# Nanobody variants against an actinomycete glutathione S-transferase

The target is a glutathione S-transferase from Actinomycetes, possibly a single domain of it. The site is a largely hydrophobic helical patch bordered by charged residues and glycine-rich loops. Every structure and outcome here is predicted, not measured.

Target sequence: MTSILHLARLHDWTAALTNPLGYQISTRGATLNETGFIHGSTAAQLPVVAEFLYTGDPAELVVLVVDLTAVDAAGTEVKWEDGGAGELYPHIYGPITAAMVKAALPAGFDGAHFQMPDLTGLGVLNNPPQQLG

Starting nanobody (VHH): EVQVVESGGGLVQPGGSLRLSCAASGFASSTSIIAIGWYRQAPGNQHERVAIITNEGGTAYPDSVKGRFTISRDNAKNTGYLQMNSLKSEDTAVYYCATGLFDKRRGFSIYWGQGTQVTVSS

Here is the predicted structure of the unmutated complex.
Amino acid sequence: MTSILHLARLHDWTAALTNPLGYQISTRGATLNETGFIHGSTAAQLPVVAEFLYTGDPAELVVLVVDLTAVDAAGTEVKWEDGGAGELYPHIYGPITAAMVKAALPAGFDGAHFQMPDLTGLGVLNNPPQQLG
Amino acid sequence: EVQVVESGGGLVQPGGSLRLSCAASGFASSTSIIAIGWYRQAPGNQHERVAIITNEGGTAYPDSVKGRFTISRDNAKNTGYLQMNSLKSEDTAVYYCATGLFDKRRGFSIYWGQGTQVTVSS
């Protein structure tokens, strides 16, 4: 089964577990309501995204492993969209619920470098899927 | 079109200094530069992350450059700077600027420059 990643502050994820509307943070400083989607990443994309969005943030971080089959079963659309630089990111057009998340893996920085958790066996996409015109 | 242009590279003796500049342009006023980063790559090596500064002033450096390199930004000019002091031969690399841009309609994107060569040689 195929998964994508979302980097979250731990306190935002734990608060979402008791929220019937689920997790609604798109990126640091932006909500699902403001943007229309939650920003996701592949395994290759996440380290740089983490460095740009979360460097210096004091919060504990978790990597959410989002099961795309569960997202589809909930009727939530995922679009692979270009933010302007020619790189496609997965955008989740709805909240992330606990049922969609295979794992919430602790993560953090070792100095300037984001430390990716062990993703073995979780079906995480390394690169955006190929699009055919 | 968004452009990211590095300058300031060159040849310097060990113990010397260089200041790299990274100018970002070509984006709408609704777009924010949320971070500017410097990365380097020497032949045969993977990219190394050497400095990042966020729009909230957070900075980070790996141990290999901490205390010698300083990142800064001038938001009025959409420009980032990397001051590199006490340069060593192992600092020889192509240095790339990366600029993280955010727009509420399109989301987060990272734009990379083409790189500037820094060579530290006696």

Numbering is sequential along each chain, not by an antibody scheme. In the starting model, binder Ala35, Tyr39, Ala98, Phe108 and Ile110 surround target Phe52. Each candidate is made from the template, the best design so far, and all substitutions are in the binder.

## 1. p.Ile36Gly + p.Ser109Thr

Ile36 in CDR1 grazes target Phe52, while Ser109 in CDR3 hydrogen-bonds to the backbone of target Gly83. The candidate comes out about level in the prediction, and the template stays. Thr109 meets Gly83 without the hydrogen bond, while binder Phe108 gains a backbone hydrogen bond to target His39, perhaps compensating.

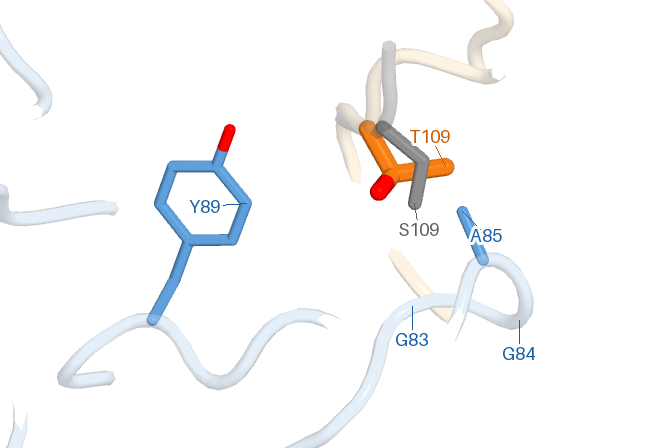
p.Ser109Thr near target Gly83, Gly84, Ala85 and Tyr89, with the old side chain gray, the new one orange and the target blue. These views use one predicted model apiece and draw its polar contacts as dashes; a bond that most other predictions lack is treated as absent in the text.

## 2. p.Gly37Leu + p.Tyr61Met

Gly37 in CDR1 has marginal contact with target Phe52, as Tyr61 in CDR2 does with target Gly111 and Ala112. Predicted binding is essentially unchanged, so neither substitution is kept. Leu37 presses against Phe52 as binder Tyr39 loses that contact, which suggests a trade with no net gain.

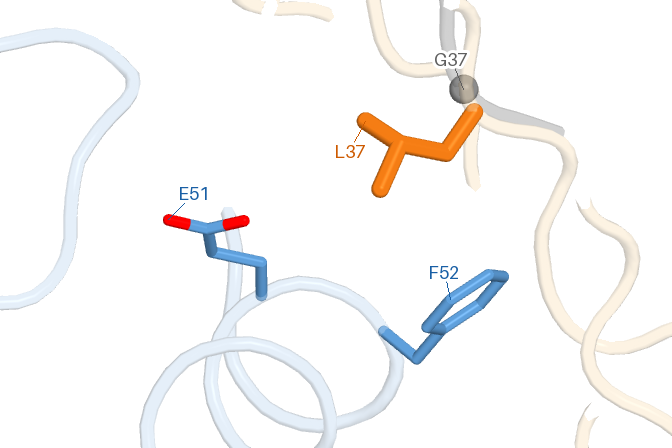
p.Gly37Leu beside target Glu51 and Phe52.

## 3. p.Ile34Thr + p.Ile110Leu

Ile34 in CDR1 rests on target Leu53, and Ile110 in CDR3 on target Val48 and Phe52. The pair is predicted to improve binding and enters the template. Thr34 has no consistent partner. Leu110 keeps the hydrophobic contacts and adds a main-chain hydrogen bond with target Gly83, while binder Ser109 loses its bond there. Leucine may seat the loop better, but neither substitution is tested alone.

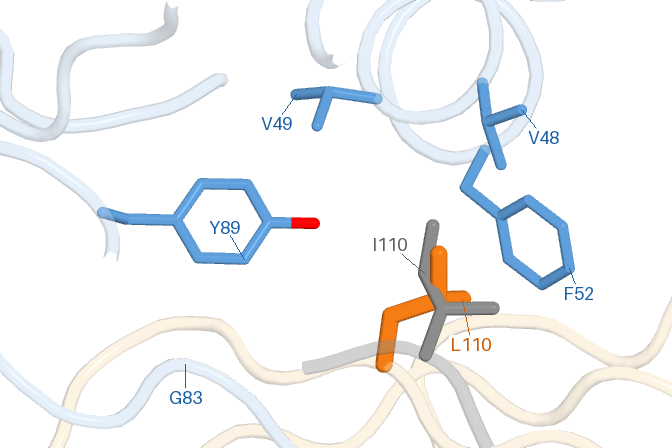
p.Ile110Leu among target Val48, Val49, Phe52 and Gly83.

## 4. p.Ile52Arg

Binder Ile52 in CDR2 lies against target Glu51 and Phe52. Arginine is predicted to destabilize the complex severely and is dropped. It reaches target Thr55 and bonds to its backbone, but no longer covers Glu51, which also loses its hydrogen bond from binder Tyr39. The long, charged side chain probably disrupts a spot suited to a compact hydrophobe.

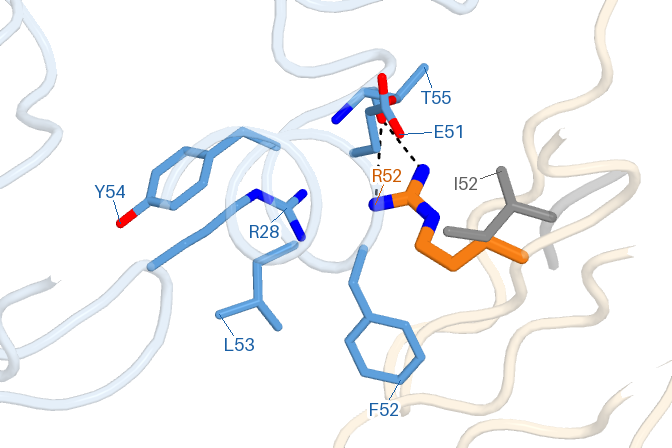
p.Ile52Arg with target Arg28, Glu51, Phe52 and Thr55.

## 5. p.Gly100Leu

Gly100 in CDR3 only brushes target Phe52. The candidate comes out far behind in the prediction, so glycine stays. Leu100 contacts target Phe52 and Leu53, but binder Phe108 leaves target His39, Val49 and Phe52 for Thr27. The added bulk appears to push that ring out of place.

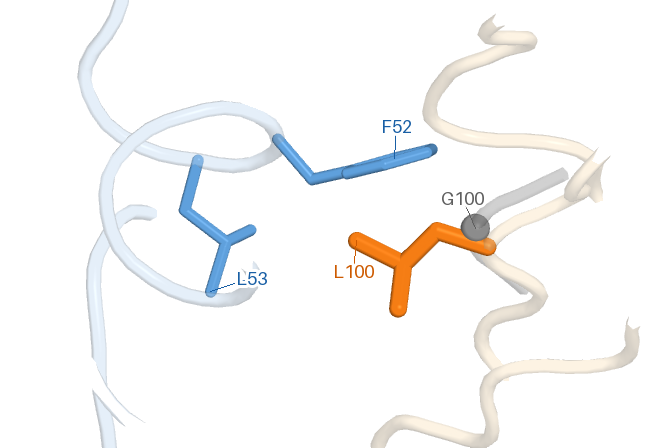
p.Gly100Leu next to target Phe52 and Leu53.

## 6. p.Phe108Thr

Phe108 in CDR3 nestles among target His39, Val49, Phe52 and Leu53. Threonine is predicted to impair binding sharply and is not kept. Of those partners only Leu53 remains, probably because a short, polar side chain cannot fill the ring's space.

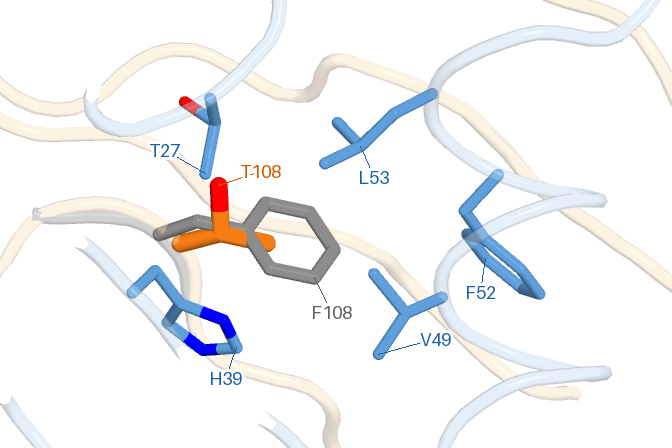
p.Phe108Thr amid target His39, Val49, Phe52 and Leu53.

## 7. p.Phe102Leu

Phe102 in CDR3 leans on target Ala30 and Thr35. This candidate comes out ahead in the prediction and becomes the template. Leu102 sits against target Gly29, whose backbone gains a hydrogen bond from binder Lys104. Binder Thr34 now bonds to the backbone of target Phe52 and touches Leu53. The smaller side chain may let both binder loops settle closer.

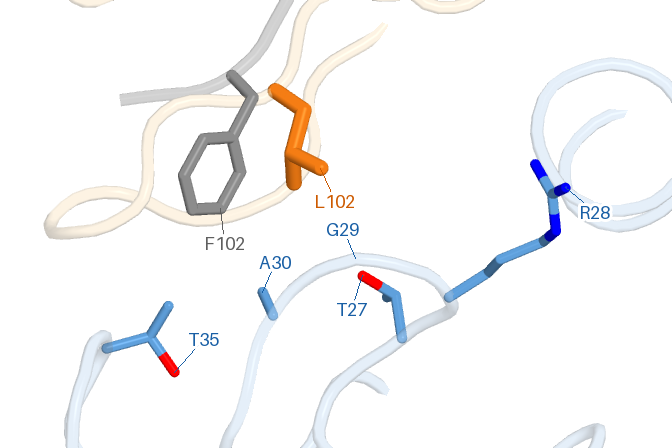
p.Phe102Leu near target Gly29, Ala30 and Thr35.

## 8. p.Lys104Arg

Lys104 in CDR3 forms a salt bridge with target Glu34 and hydrogen bonds to the backbone of target Gly29 and Thr35. The prediction scarcely moves, and lysine stays. Arg104 merely skims Glu34 and Thr35, so the lost polar contacts may be worth little, perhaps because water competes for them.

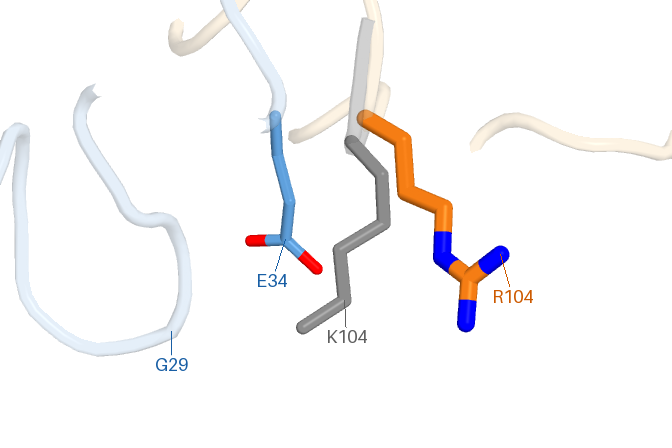
p.Lys104Arg beside target Gly29 and Glu34.

## 9. p.Ala60Asn + p.Leu102Phe

Ala60 in CDR2 contacts target Ala112, and Leu102 in CDR3 contacts target Gly29. Together the substitutions are predicted to destabilize the complex greatly, and both are discarded. Asn60 adds contact with target Thr55, but Phe102 returns to its former partners and the gains at binder Thr34 and Lys104 vanish. Undoing candidate 7 likely explains some of the decline, while the share of Asn60 is unknown.

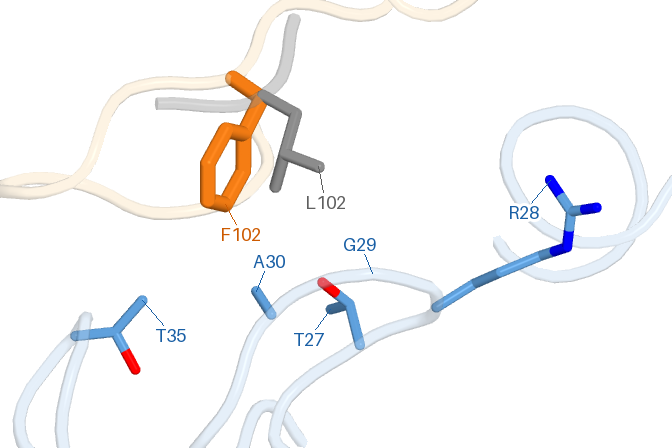
p.Leu102Phe with target Gly29, Ala30 and Thr35.

## 10. p.Gly58Ala

Gly58 in CDR2 has no lasting contact with the target. Alanine is predicted to stabilize the complex and joins the template. It only grazes target Thr55 and Gly56, too little to explain the gain. A less flexible loop is one possibility.

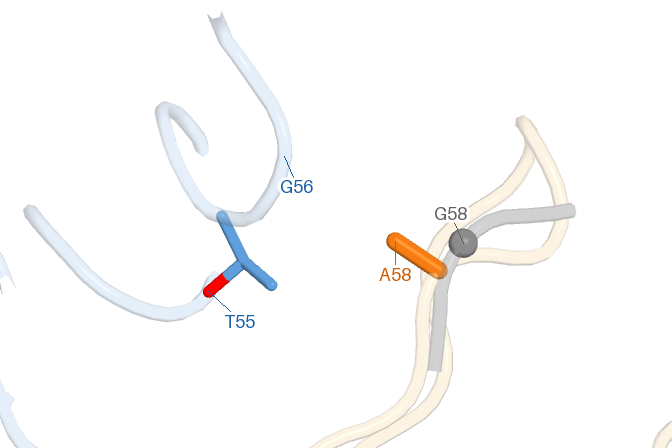
p.Gly58Ala near target Thr55 and Gly56.

## 11. p.Arg105Tyr

Arg105 in CDR3 lightly touches target Glu34 and Thr35. Tyrosine is predicted to leave binding much the same and is not adopted. It skims those residues and target Phe37, while binder Lys104 loses its salt bridge, again suggesting that the bridge is dispensable.

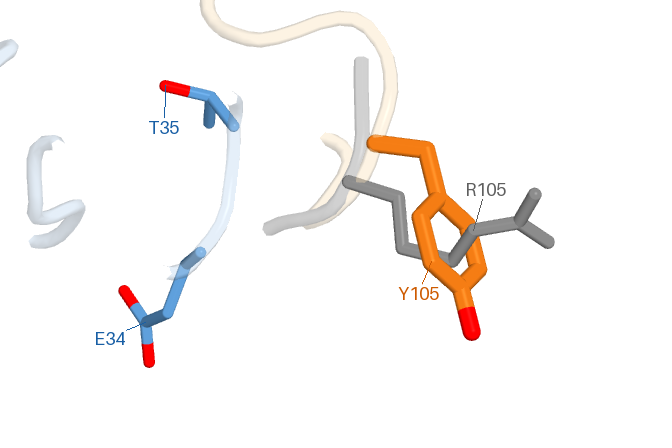
p.Arg105Tyr beside target Glu34 and Thr35.

## 12. p.Arg105Asn

The same arginine, at the fringe of target Glu34 and Thr35, becomes a short, neutral amide. The candidate roughly ties in the prediction, and the template holds. Asn105 makes the same faint contacts, so charge seems unimportant here.

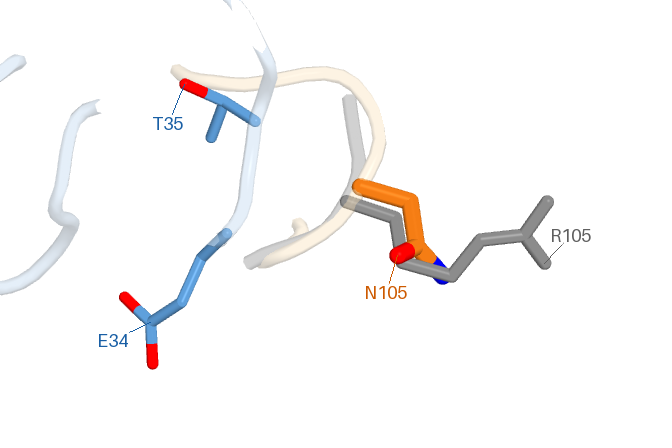
p.Arg105Asn next to target Glu34 and Thr35.

## 13. p.Gly107Gln

Gly107 in CDR3 just reaches target Thr35 and Phe37. Predicted stability stays about the same, and glycine is retained. Gln107 lies against both and bonds to the Thr35 backbone, but binder Thr34, Leu102 and Lys104 each lose an interaction. Gains and losses plausibly cancel.

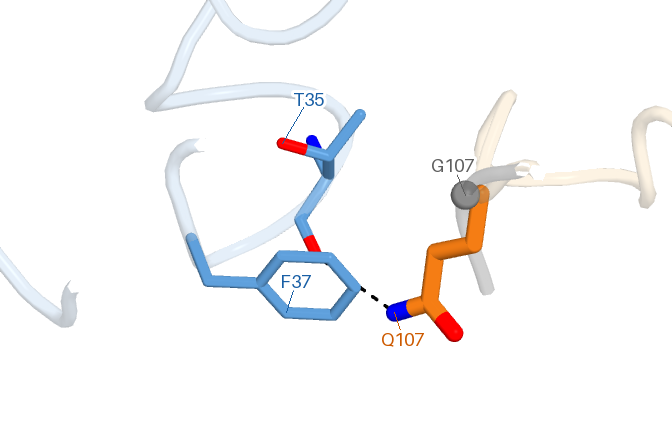
p.Gly107Gln with target Thr35 and Phe37.

## 14. p.Ile52Tyr

Binder Ile52, against target Glu51 and Phe52, becomes aromatic. The substitution is predicted to impair binding heavily, so isoleucine stays. Tyr52 keeps both partners, adds target Thr55 and bonds to the Phe52 backbone, yet binder Pro62 and Ser109 part from target His113 and Gly83, respectively. Like arginine, tyrosine may be too large to fit without disturbing other contacts.

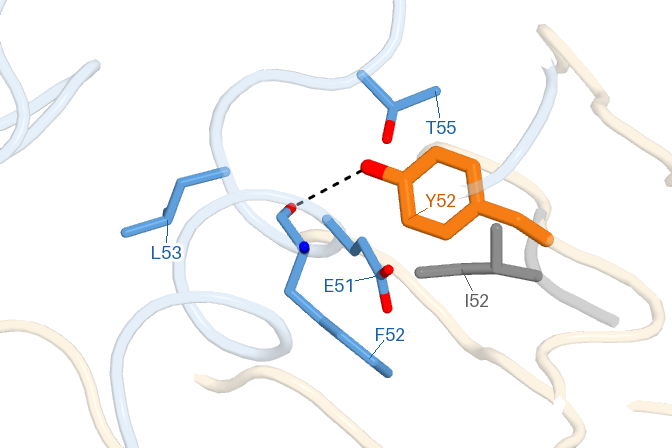
p.Ile52Tyr among target Glu51, Phe52, Leu53 and Thr55.

## 15. p.Arg105Gly

Binder Arg105, in glancing contact with target Glu34 and Thr35, loses its side chain. The candidate comes out about even in the prediction and is not carried forward. Gly105 still brushes that edge, supporting the inference that this side chain contributes little.

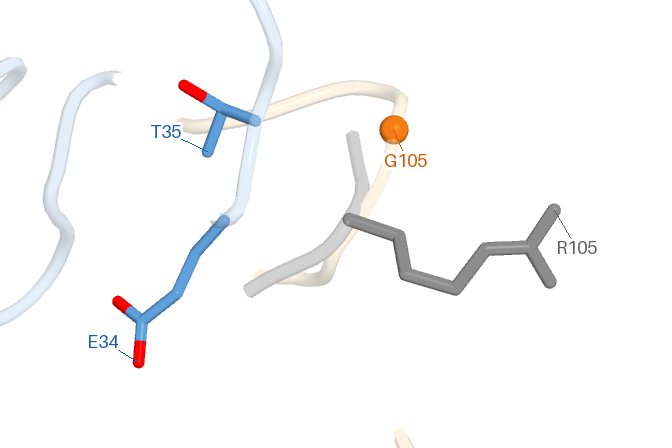
p.Arg105Gly near target Glu34 and Thr35.

## 16. p.Phe108Ala

Binder Phe108, in contact with target His39, Val49, Phe52 and Leu53, is trimmed to a methyl group. The candidate falls far behind in the prediction, leaving the template unchanged. The nanobody cannot be placed reliably on the target, so there are no contacts to interpret. As with threonine, losing the ring likely removes an anchor.

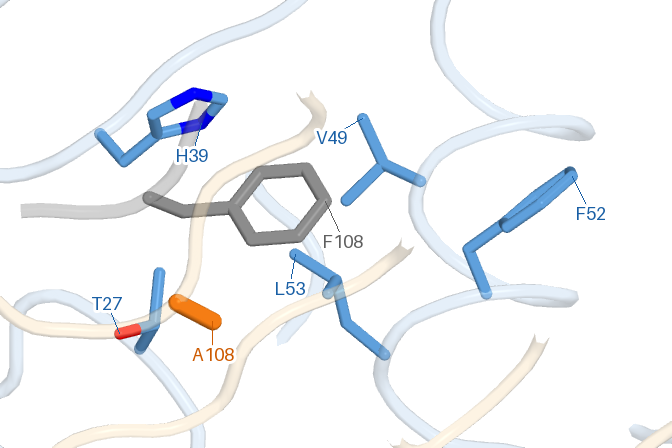
p.Phe108Ala with target His39, Val49, Phe52 and Leu53.

## The resulting design

The best design is candidate 10, which carries p.Ile34Thr + p.Gly58Ala + p.Phe102Leu + p.Ile110Leu. It comes out far ahead of the start in the prediction, with a confidently modelled interface.

Final nanobody: EVQVVESGGGLVQPGGSLRLSCAASGFASSTSITAIGWYRQAPGNQHERVAIITNEGATAYPDSVKGRFTISRDNAKNTGYLQMNSLKSEDTAVYYCATGLLDKRRGFSLYWGQGTQVTVSS

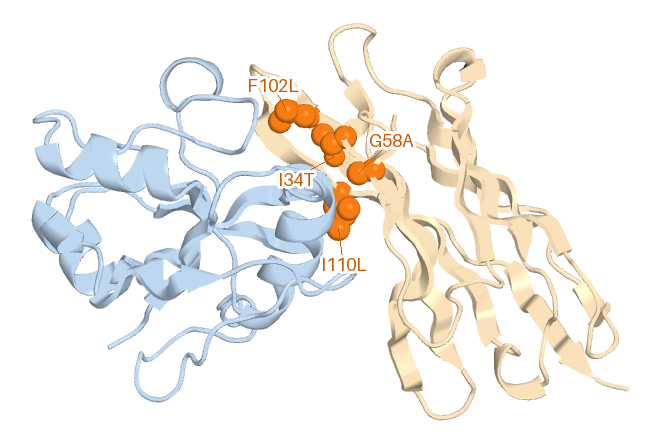
The whole final complex, with the target pale blue, the binder pale orange and side chains that differ from the start as orange spheres.

## What this target wants

The predictions favor a close hydrophobic fit around target Phe52. On the binder, this means a large aromatic ring at 108, glycine at 100 to leave it room, and a compact aliphatic side chain at 52. Binder Tyr39 and Arg49 engage target Glu51, and binder Glu56 pairs with target Arg28, though these positions are untested.

In the surrounding binder loops, the predictions prefer leucine to phenylalanine at 102 and alanine to glycine at 58, and they favor Thr34 with Leu110 as a pair. Positions 104, 105 and 107 tolerate the substitutions tried without benefiting. The changes to avoid are shrinking Phe108 and adding bulk at 52 or 100, where predicted binding suffers even when the new side chain gains contacts of its own.